Designing an antibody Fv against a bacterial pleckstrin homology domain protein

A tryptophan on a short helix was the most distinctive residue of the site, with a phenylalanine beside it and loops and strands nearby. The target was a bacterial pleckstrin homology domain-containing protein from Aurantimicrobium, and the binder was an antibody Fv. All structures and effects on binding described here were computed, and none was tested by experiment.

Target sequence: MPVVTLTNSTLHVEMSFWERVGSLSSNISIPLTSVVHATDDPTFIRHGLGFRVGGTGMPGFIAEGHFRKNGNRIFANWRRGEQVIVIELQGQKWDKLAIGCTDAKALATEINTAIAGLANN

Starting Fv: VH: QVQLVQSGAEVKKPGASVKVSCKASGYTFTDSYINWVRQAPGQGLEWMGWIMNDSGSTNYAQKVQGRVTMTADTSTSTAYMDLRSLRSDDTAVYYCARLGEYEDDDDSDIIDVWGQGTTVTVSS VL: DIVMTQTPLSLSVTPGQPASISCKSSQSLEEINPDTGLYWYLQKPGQPPQLLIYEVSNRFSGVPDRFSGSGSGTDFTLKISRVEAEDVGIYYCMQRADLPLTFGQGTKVEIK

Here is the predicted structure of the unmutated complex.
């Protein structure tokens, strides 16, 4: 399962060897100034991804790779049984990240609080 | 000391099958994928597929889908490629190659170690 | 499938002179995969391929600094600043932006 962390005003998605090869990706680092919003959207894997342009997938079980929907570039790394956090970006290689996690609501709150902290500066 | 050692050359008739072995040593076999790549005489490299050595999960190139089975035996650290219904245009050198994490650049995954190759000749 | 096209297919080089090999993809590798999975291999006569360059521009361990890789999008280049006799063989680019993995058709480098 990928690990989403916040350090030094940067959002990190750290993946194991298996997750990197399966999604055809390296680890991701995004400045928080480029993060628009984070959401705990349990329907996103089924309805939000669009078509897969690279990586691996088994509908209902695995979403790993690069997706396209309505001109948006979407990175997904999720397996059945995980919650999903959806992170909306601006000015980045990805428009959205859909990442498996243990507590999507808590993680979304943490990210959105960090974004709000930037706005007060 | 990281090595992939392949089985010996094979001569086959059209319609037969061949099974090539690839024995790994000097690293943790289950921490890698094995790719199979072939090279017809005087031609370039063609990826046939890979196997995730730990789970046995595979991905095959469309051109060989339905004719190939890739397996891994974790107890002997050996990968196998079984190609069925052989045709003359399957004549090639078959390589196994390791996809693994590069220790000197820990965010990089590379295909770095190749077996010596196995010549498979298909003729009537 | 992403088609990788190499030019030239054959190259005769005077020892000590530079060489340049082009690899073009049928689709932008960064648009498919922002991490740009482009690799260069050398196959010396009678040997399996050996890795030279990973992820566009990074030299693999033990590769001399006369080898350099560059490029983006659909256009990638391998340069050898001064060709030596041991550089003889067939050079391949490979993409790992999407499955299936695909190679260029190869560039044979020979010494004049």
């Amino acid at each position: 399962m990928p690990v989403v962390t916040l350090t030094n005003s940067t959002l990190h998605v750290e993946m194991s060897f298996w997750e990197r090869v399966g999604s055809l990706s390296s680890n991701i680092s995004i400045p928080l100034t480029s993060v628009v919003h984070a959401t705990d959207d349990p329907t996103f894997i089924r309805h939000g991804l669009g078509f897969r342009v690279g990586g691996t997938g088994m509908p209902g079980f695995i979403a790993e790779g690069h997706f396209r929907k309505n001109g948006n570039r979407i990175f997904a790394n999720w397996r059945r049984g995980e919650q999903v956090i959806v992170i909306e970006l601006q000015g980045q290689k990805w428009d959205k990240l859909a990442i498996g996690c243990t507590d999507a609501k808590a993680l979304a709150t943490e990210i959105n609080t960090a974004i709000a902290g930037l706005a007060n500066n | 000391q990281v090595q992939l050692v392949q089985s010996g050359a094979e001569v086959k008739k059209p319609g037969a099958s061949v099974k090539v072995s690839c024995k790994a040593s000097g690293y943790t076999f289950t921490d890698s994928y094995i790719n199979w790549v072939r090279q017809a005489p005087g031609q370039g490299l063609e990826w046939m597929g890979w196997i995730m050595n730990d789970s046995g999960s595979t991905n095959y190139a469309q051109k060989v889908q339905g004719r190939v089975t890739m397996t891994a035996d974790t107890s002997t650290s050996t990968a196998y490629m079984d190609l069925r219904s052989l045709r003359s245009d399957d004549t090639a050198v078959y390589y196994c190659a390791r996809l693994g994490e590069y220790e000197d650049d820990d965010d990089s995954d590379i295909i770095d170690v190749w077996g010596q190759g196995t010549t498979v000749t298909v003729s009537s | 499938d992403i088609v990788m096209t190499q030019t030239p297919l054959s190259l005769s080089v005077t020892p000590g002179q530079p060489a340049s090999i082009s690899c073009k993809s049928s689709q932008s590798l960064e648009e498919i995969n922002p991490d740009t999975g482009l690799y260069w291999y050398l196959q010396k006569p009678g040997q399996p391929p050996q890795l030279l360059i990973y992820e566009v521009s990074n030299r693999f361990s033990g590769v001399p600094d006369r080898f350099s890789g560059s490029g983006s999008g659909t256009d990638f280049t391998l340069k050898i600043s001064r060709v030596e006799a041991e550089d003889v063989g067939i050079y391949y680019c490979m993409q790992r932006a999407d499955l299936p993995l695909t190679f260029g058709q190869g560039t044979k480098v020979e010494i004049k």

Numbering runs sequentially along each chain rather than by an antibody scheme. Binder residues carry the prefix VH or VL, and unprefixed residues belong to the target. Each variant was built on the best design so far, called the baseline, and compared with it.

1. The first variant was VH G100A/D109R, in CDR-H3. VH G100 had grazed F17, while VH D109 lay against F17 and V21 and formed a salt bridge with R20. Predicted affinity turned out far lower, and the baseline stood. No reliable binding pose emerged. An arginine facing R20 probably replaced attraction with repulsion, although the alanine could also have restricted a loop that needed glycine's flexibility.

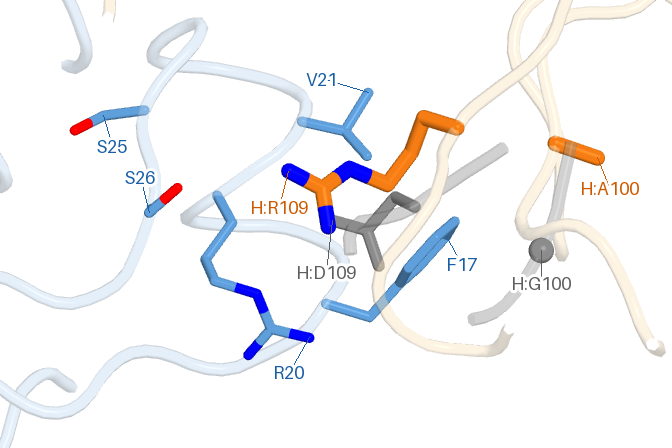
VH G100A/D109R is shown near F17, R20 and V21, with old side chains in gray, new ones in orange and target residues in blue. In every panel, a dashed line is a polar contact in that particular model; the text counts only contacts that most of the models share.

2. VL E31Y/I32Y placed two tyrosines in CDR-L1. The original residues had hydrogen-bonded through the backbone, VL E31 to R68 and R73 and VL I32 to H66. Modelled binding was impaired, and the pair was dropped. The Fv had no well-defined placement. Backbone bonds depend on a loop's shape, which two adjacent rings may have disturbed.

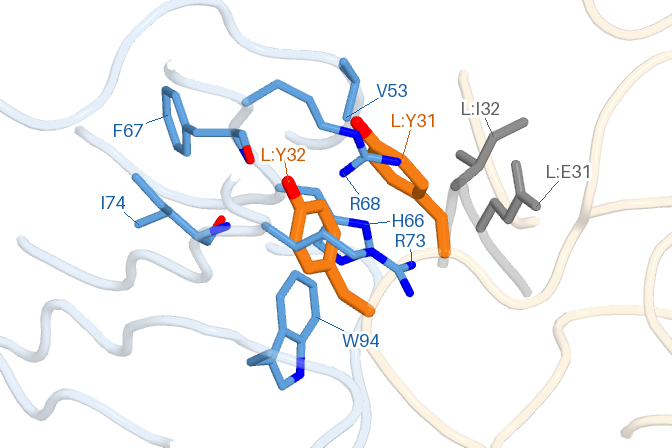
VL E31Y/I32Y is laid onto the earlier design's pose, near H66, R68 and R73.

3. VH Y33A/E101R was combined with VL N33D. VH Y33 had rested against F17, W18 and V21, and VH E101 had paired with R20. VL N33 had touched H66 and hydrogen-bonded to the backbone of L24. With these swaps in place, the binder was predicted to underperform the baseline, which was kept. The pose was uncertain. Losing an aromatic ring, setting a positive charge near R20 and removing an amide's hydrogen-bond donor were all plausible causes.

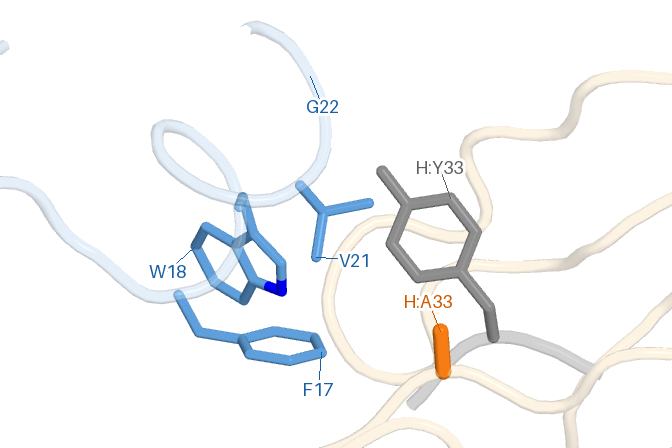
VH Y33A is shown with F17, W18 and V21.

4. VH M52N/S57R altered CDR-H2, where VH M52 had leaned on W18 and VH S57 had made no consistent contact. The computed effect on binding was favorable, and this variant became the baseline. VH N52 still touched W18, VH R57 formed a salt bridge with E64, and VL D35 gained one with K93. The long arginine may have helped by reaching a charge that serine could not, though neither swap was tried alone.

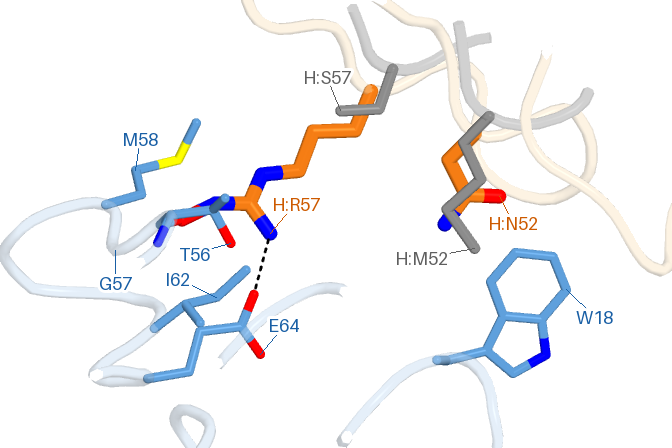
VH M52N/S57R is shown with W18, I62 and E64.

5. VH Y33A/E101L removed the ring that met F17, W18 and V21, along with a carboxylate paired with R20. The variant lost a great deal of predicted affinity and was discarded. It could not be placed on the target with confidence. As in variant 3, alanine probably left the helix's hydrophobic face poorly covered, but VH E101 had changed both times as well.

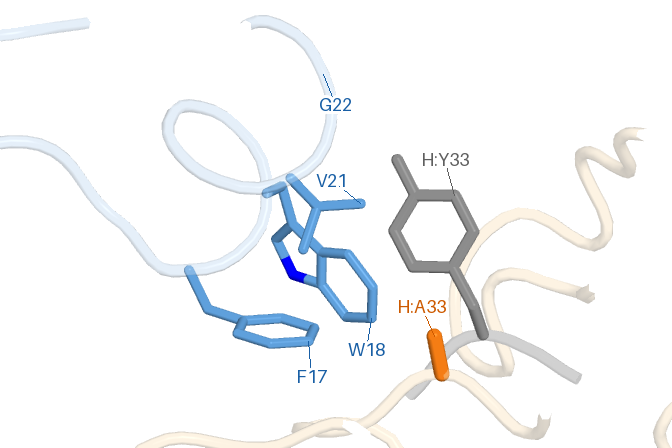
VH Y33A is shown beside the helix residues F17, W18, V21 and G22.

6. Next came VH R57N/L99I/E101M. VH R57 and VH E101 had formed salt bridges with E64 and R20, respectively, and VH L99 had touched V21. When introduced into the binder, the swaps impaired modelled binding, so none was retained. VH I99 met F17 and V21, and VH M101 met F17 and W18, but VH N57 only brushed I62. VH N52 also lost contact with W18, and VL D35 no longer packed against S26. The new hydrophobic contacts apparently did not repay the combined losses.

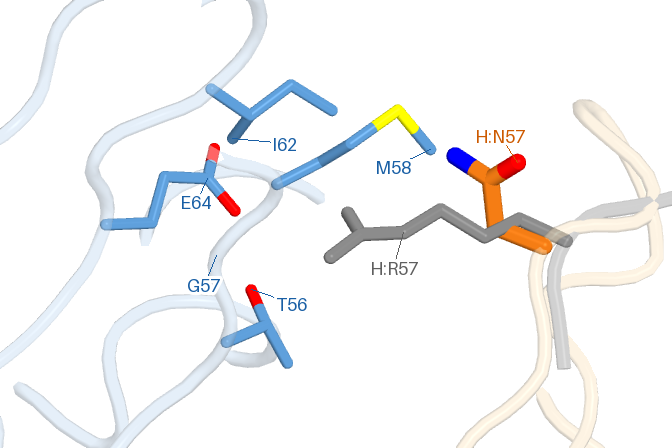
VH R57N is shown with M58, I62 and E64.

7. VH D109N was joined by VL D35E/D98E. VH D109 had contacted F17, V21 and R20. VL D35 had hydrogen-bonded to S25 and S26 and paired with K93, while VL D98 had only skimmed L24 and V53 to G55. Computed affinity came out much lower, leaving the baseline unchanged. VH N109 stayed against F17 and V21 without the salt bridge, VL E98 remained peripheral, and VH E101 picked up F17. VL E35 kept a hydrogen bond to S26 but lost S25, K93 and the S26 backbone. One extra methylene may have carried the carboxylate out of a closely fitted polar site.

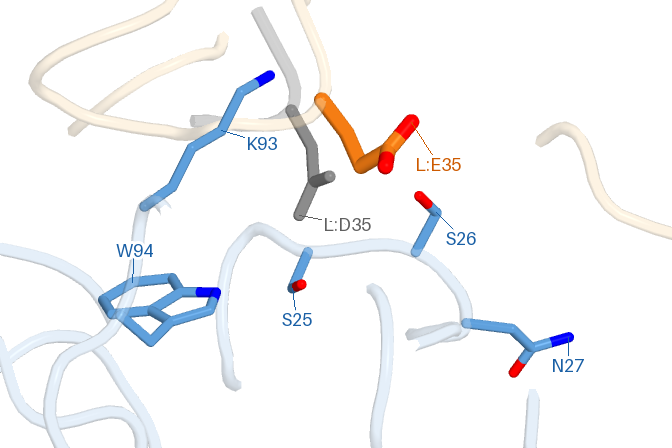
VL D35E is shown with S25, S26 and K93.

8. VH D31I/Y33L made two CDR-H1 positions aliphatic. VH D31 had made only glancing contact with F17 and W18, whereas VH Y33 had packed against both and against V21. Predicted binding was severely impaired, and the variant was set aside. No dependable pose was found. Leucine may have been a poor substitute for a flat ring, although this pair alone could not show which swap was responsible.

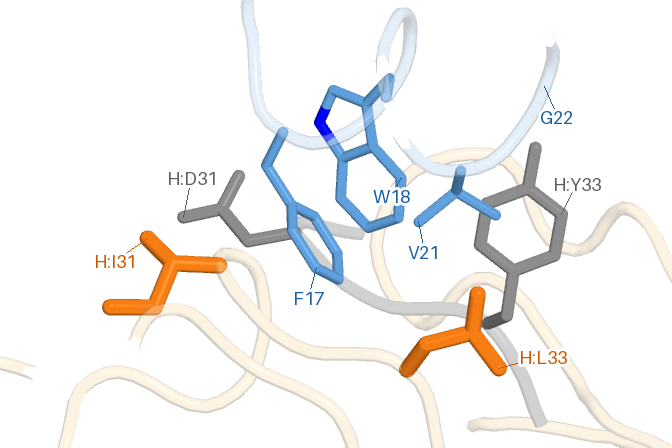
VH D31I/Y33L is shown with F17, W18 and V21.

9. VH Y33F/W50V was combined with VL I32L. VH Y33 and VH W50 had both pressed on V21, the tyrosine also on F17 and W18, and VL I32 had lightly touched V53, H66 and R68. The modelled binder fell far short of the baseline and was not pursued. Its placement was unresolved. Shrinking tryptophan to valine probably opened a gap beside V21, so the result did not establish whether the tyrosine's hydroxyl mattered.

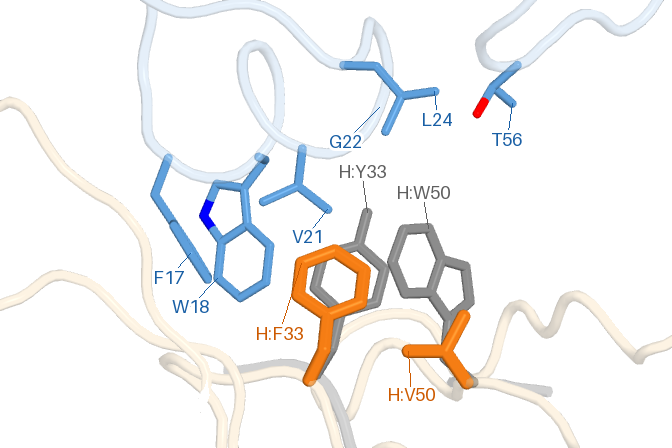
VH Y33F/W50V is shown with F17, W18, V21 and L24.

10. VH W50Y with VL D35I changed a ring lying against V21 and the aspartate that engaged S25, S26 and K93. The predicted effect was unfavorable, and the baseline remained. VH Y50 still met V21, but VL I35 merely rested on S26 with no polar bonds. Also lost were the VH R57 bridge to E64, the VH D109 contact with V21 and the VL P34 backbone bond to K93. Together with variant 7, this suggested that the serine loop suited a short hydrogen-bond acceptor.

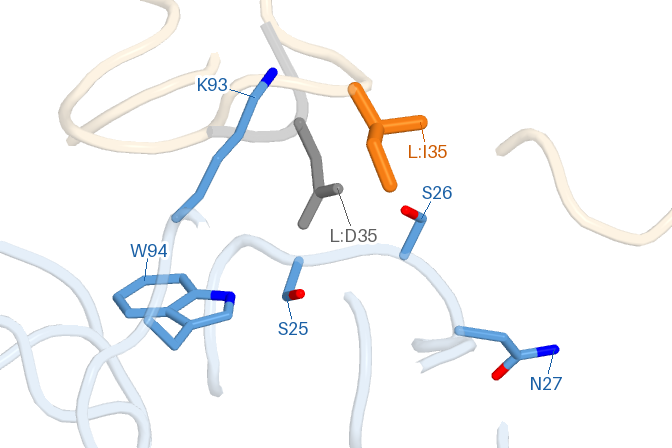
VL D35I is shown with S25, S26, K93 and W94.

11. VH Y33I with VL N33L made a swap in each chain. The tyrosine had covered F17, W18 and V21, and the asparagine had hydrogen-bonded to H66 and the L24 backbone. Expected affinity dropped sharply, and both swaps were abandoned. No convincing pose remained. Isoleucine lacks the ring's broad face and leucine cannot make the amide's bonds, so either change could have loosened the interface.

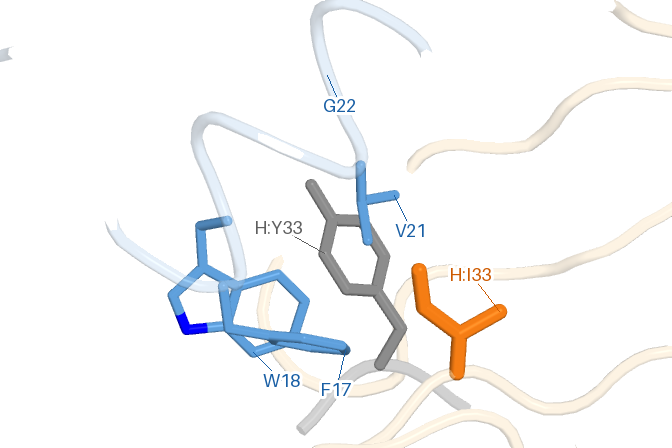
VH Y33I is shown with F17, W18 and V21.

12. VH N52G with VL I32V shortened two side chains. VH N52 had touched W18, and VL I32 had brushed V53, H66 and R68. The pair weakened binding in the model and was not kept. VH G52 made no steady contact, while VL V32 formed a backbone hydrogen bond to H66. VH D109 slipped off V21, and VH R57 came near the like-charged R79. These small shifts offered no clear explanation for the decline.

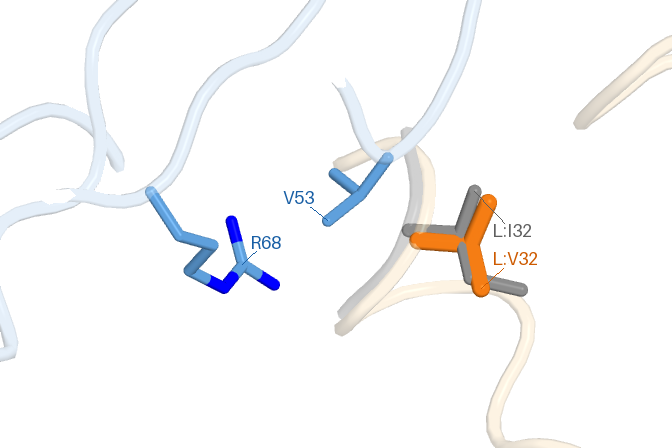
VL I32V is shown with V53 and R68.

13. VH D109L with VL R96F replaced two charges with hydrophobic groups. VH D109 had paired with R20 while touching F17 and V21, and VL R96 had grazed V21 and L24. Predicted affinity turned out lower, so the baseline held. VH L109 packed against F17, R20 and V21, VL F96 against L24, and VH E101 against F17. However, the salt bridges from VH D109 to R20 and from VH R57 to E64 were gone. The added packing seemingly did not compensate, though the cost could not be assigned to either swap.

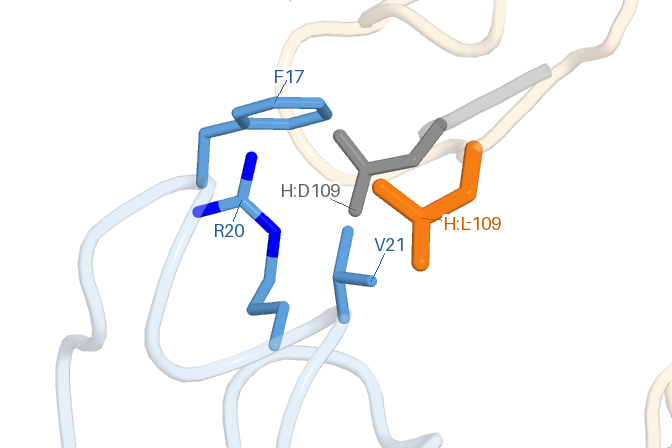
VH D109L is shown with F17, R20 and V21.

14. VH D31I with VL D98Q replaced two lightly engaged aspartates, the first near F17 and W18 and the second near L24 and V53 to G55. Computed binding was improved, and the variant became the baseline. VH I31 now packed against F17 and W18, VL Q98 hydrogen-bonded to the V53 backbone, and the VH T30 backbone bonded to W18. The gain came although VH Y33 and VH N52 lost W18, VL D35 lost K93, and VH R57 approached R79. Isoleucine probably suited the aromatic pair better than a charge did, and glutamine offered a donor that aspartate lacked. In hindsight, VH Y33L was the likelier problem in variant 8.

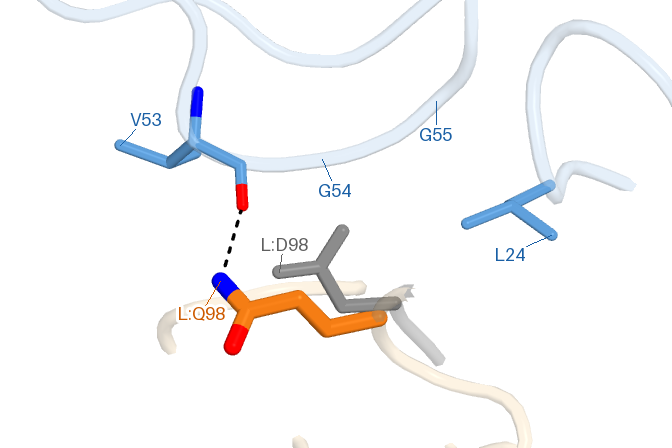
VL D98Q is shown with L24, V53, G54 and G55.

15. VH E101N/D107I/D109F removed three acidic side chains from CDR-H3. VH E101 and VH D109 had both paired with R20 and touched F17, the latter also V21, and VH D107 had hydrogen-bonded to N27. With these swaps in place, the binder was predicted to outperform the baseline, and all three were kept. VH N101 stayed against F17, VH I107 brushed R20, and VH F109 settled on L24. VH L99 gained F17, VH S108 met S26, and VL N33 hydrogen-bonded to H66, while the VH T30 bond to W18 disappeared. The R20 salt bridges thus appeared dispensable in this setting, perhaps because the loop repacked and had less charge to strip of water.

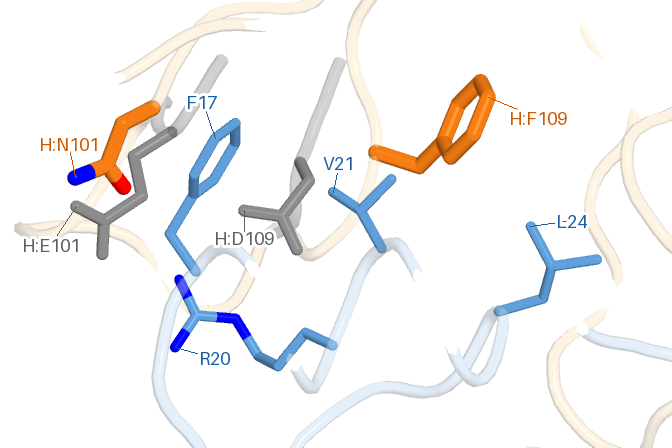
VH E101N and VH D109F are shown with F17, R20, V21 and L24.

Variant 15 was the best design overall, with a confidently modelled interface and far better predicted binding than the starting Fv. It carried VH D31I/M52N/S57R/E101N/D107I/D109F and VL D98Q.

Final Fv: VH: QVQLVQSGAEVKKPGASVKVSCKASGYTFTISYINWVRQAPGQGLEWMGWINNDSGRTNYAQKVQGRVTMTADTSTSTAYMDLRSLRSDDTAVYYCARLGNYEDDDISFIIDVWGQGTTVTVSS VL: DIVMTQTPLSLSVTPGQPASISCKSSQSLEEINPDTGLYWYLQKPGQPPQLLIYEVSNRFSGVPDRFSGSGSGTDFTLKISRVEAEDVGIYYCMQRAQLPLTFGQGTKVEIK

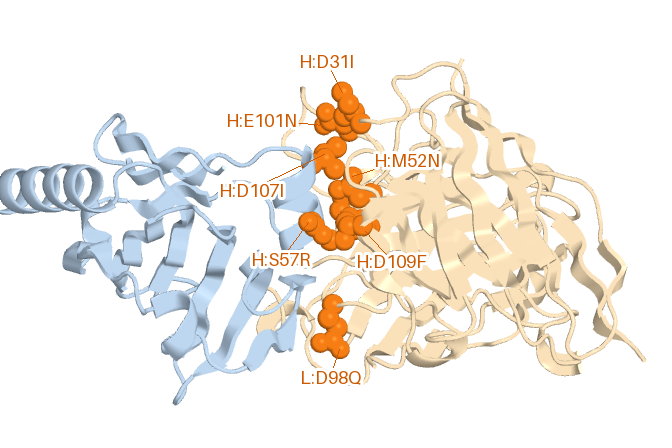
The final complex is shown with the target in pale blue, the binder in pale orange and the side chains that differ from the start as orange spheres.

The predictions favored hydrophobic cover for F17, W18, V21 and L24. Isoleucine at VH 31 met the aromatic pair, while VH Y33, VH W50 and VH L99 surrounded V21, and VH F109 and VL L99 lay against L24. Every variant that replaced VH Y33 or VH W50 fared worse, which argued for keeping both rings, although other swaps always came with them.

Along the neighboring loops and strands, the models favored well-fitted polar groups: asparagine at VL 33 for H66 and the L24 backbone, aspartate at VL 35 for S26, and glutamine at VL 98 for the V53 backbone. VL R96 also bonded to the L24 backbone, and VL P34 rested on K93 and W94. Salt bridges seemed less essential, since the final interface featured none with R20, E64 or K93, and VH R57 ended near the like-charged R79. The changes to avoid, judged from variants with several swaps each, were arginine facing R20, a pair of bulky rings at VL 31 and 32, and a longer or nonpolar side chain at VL 35.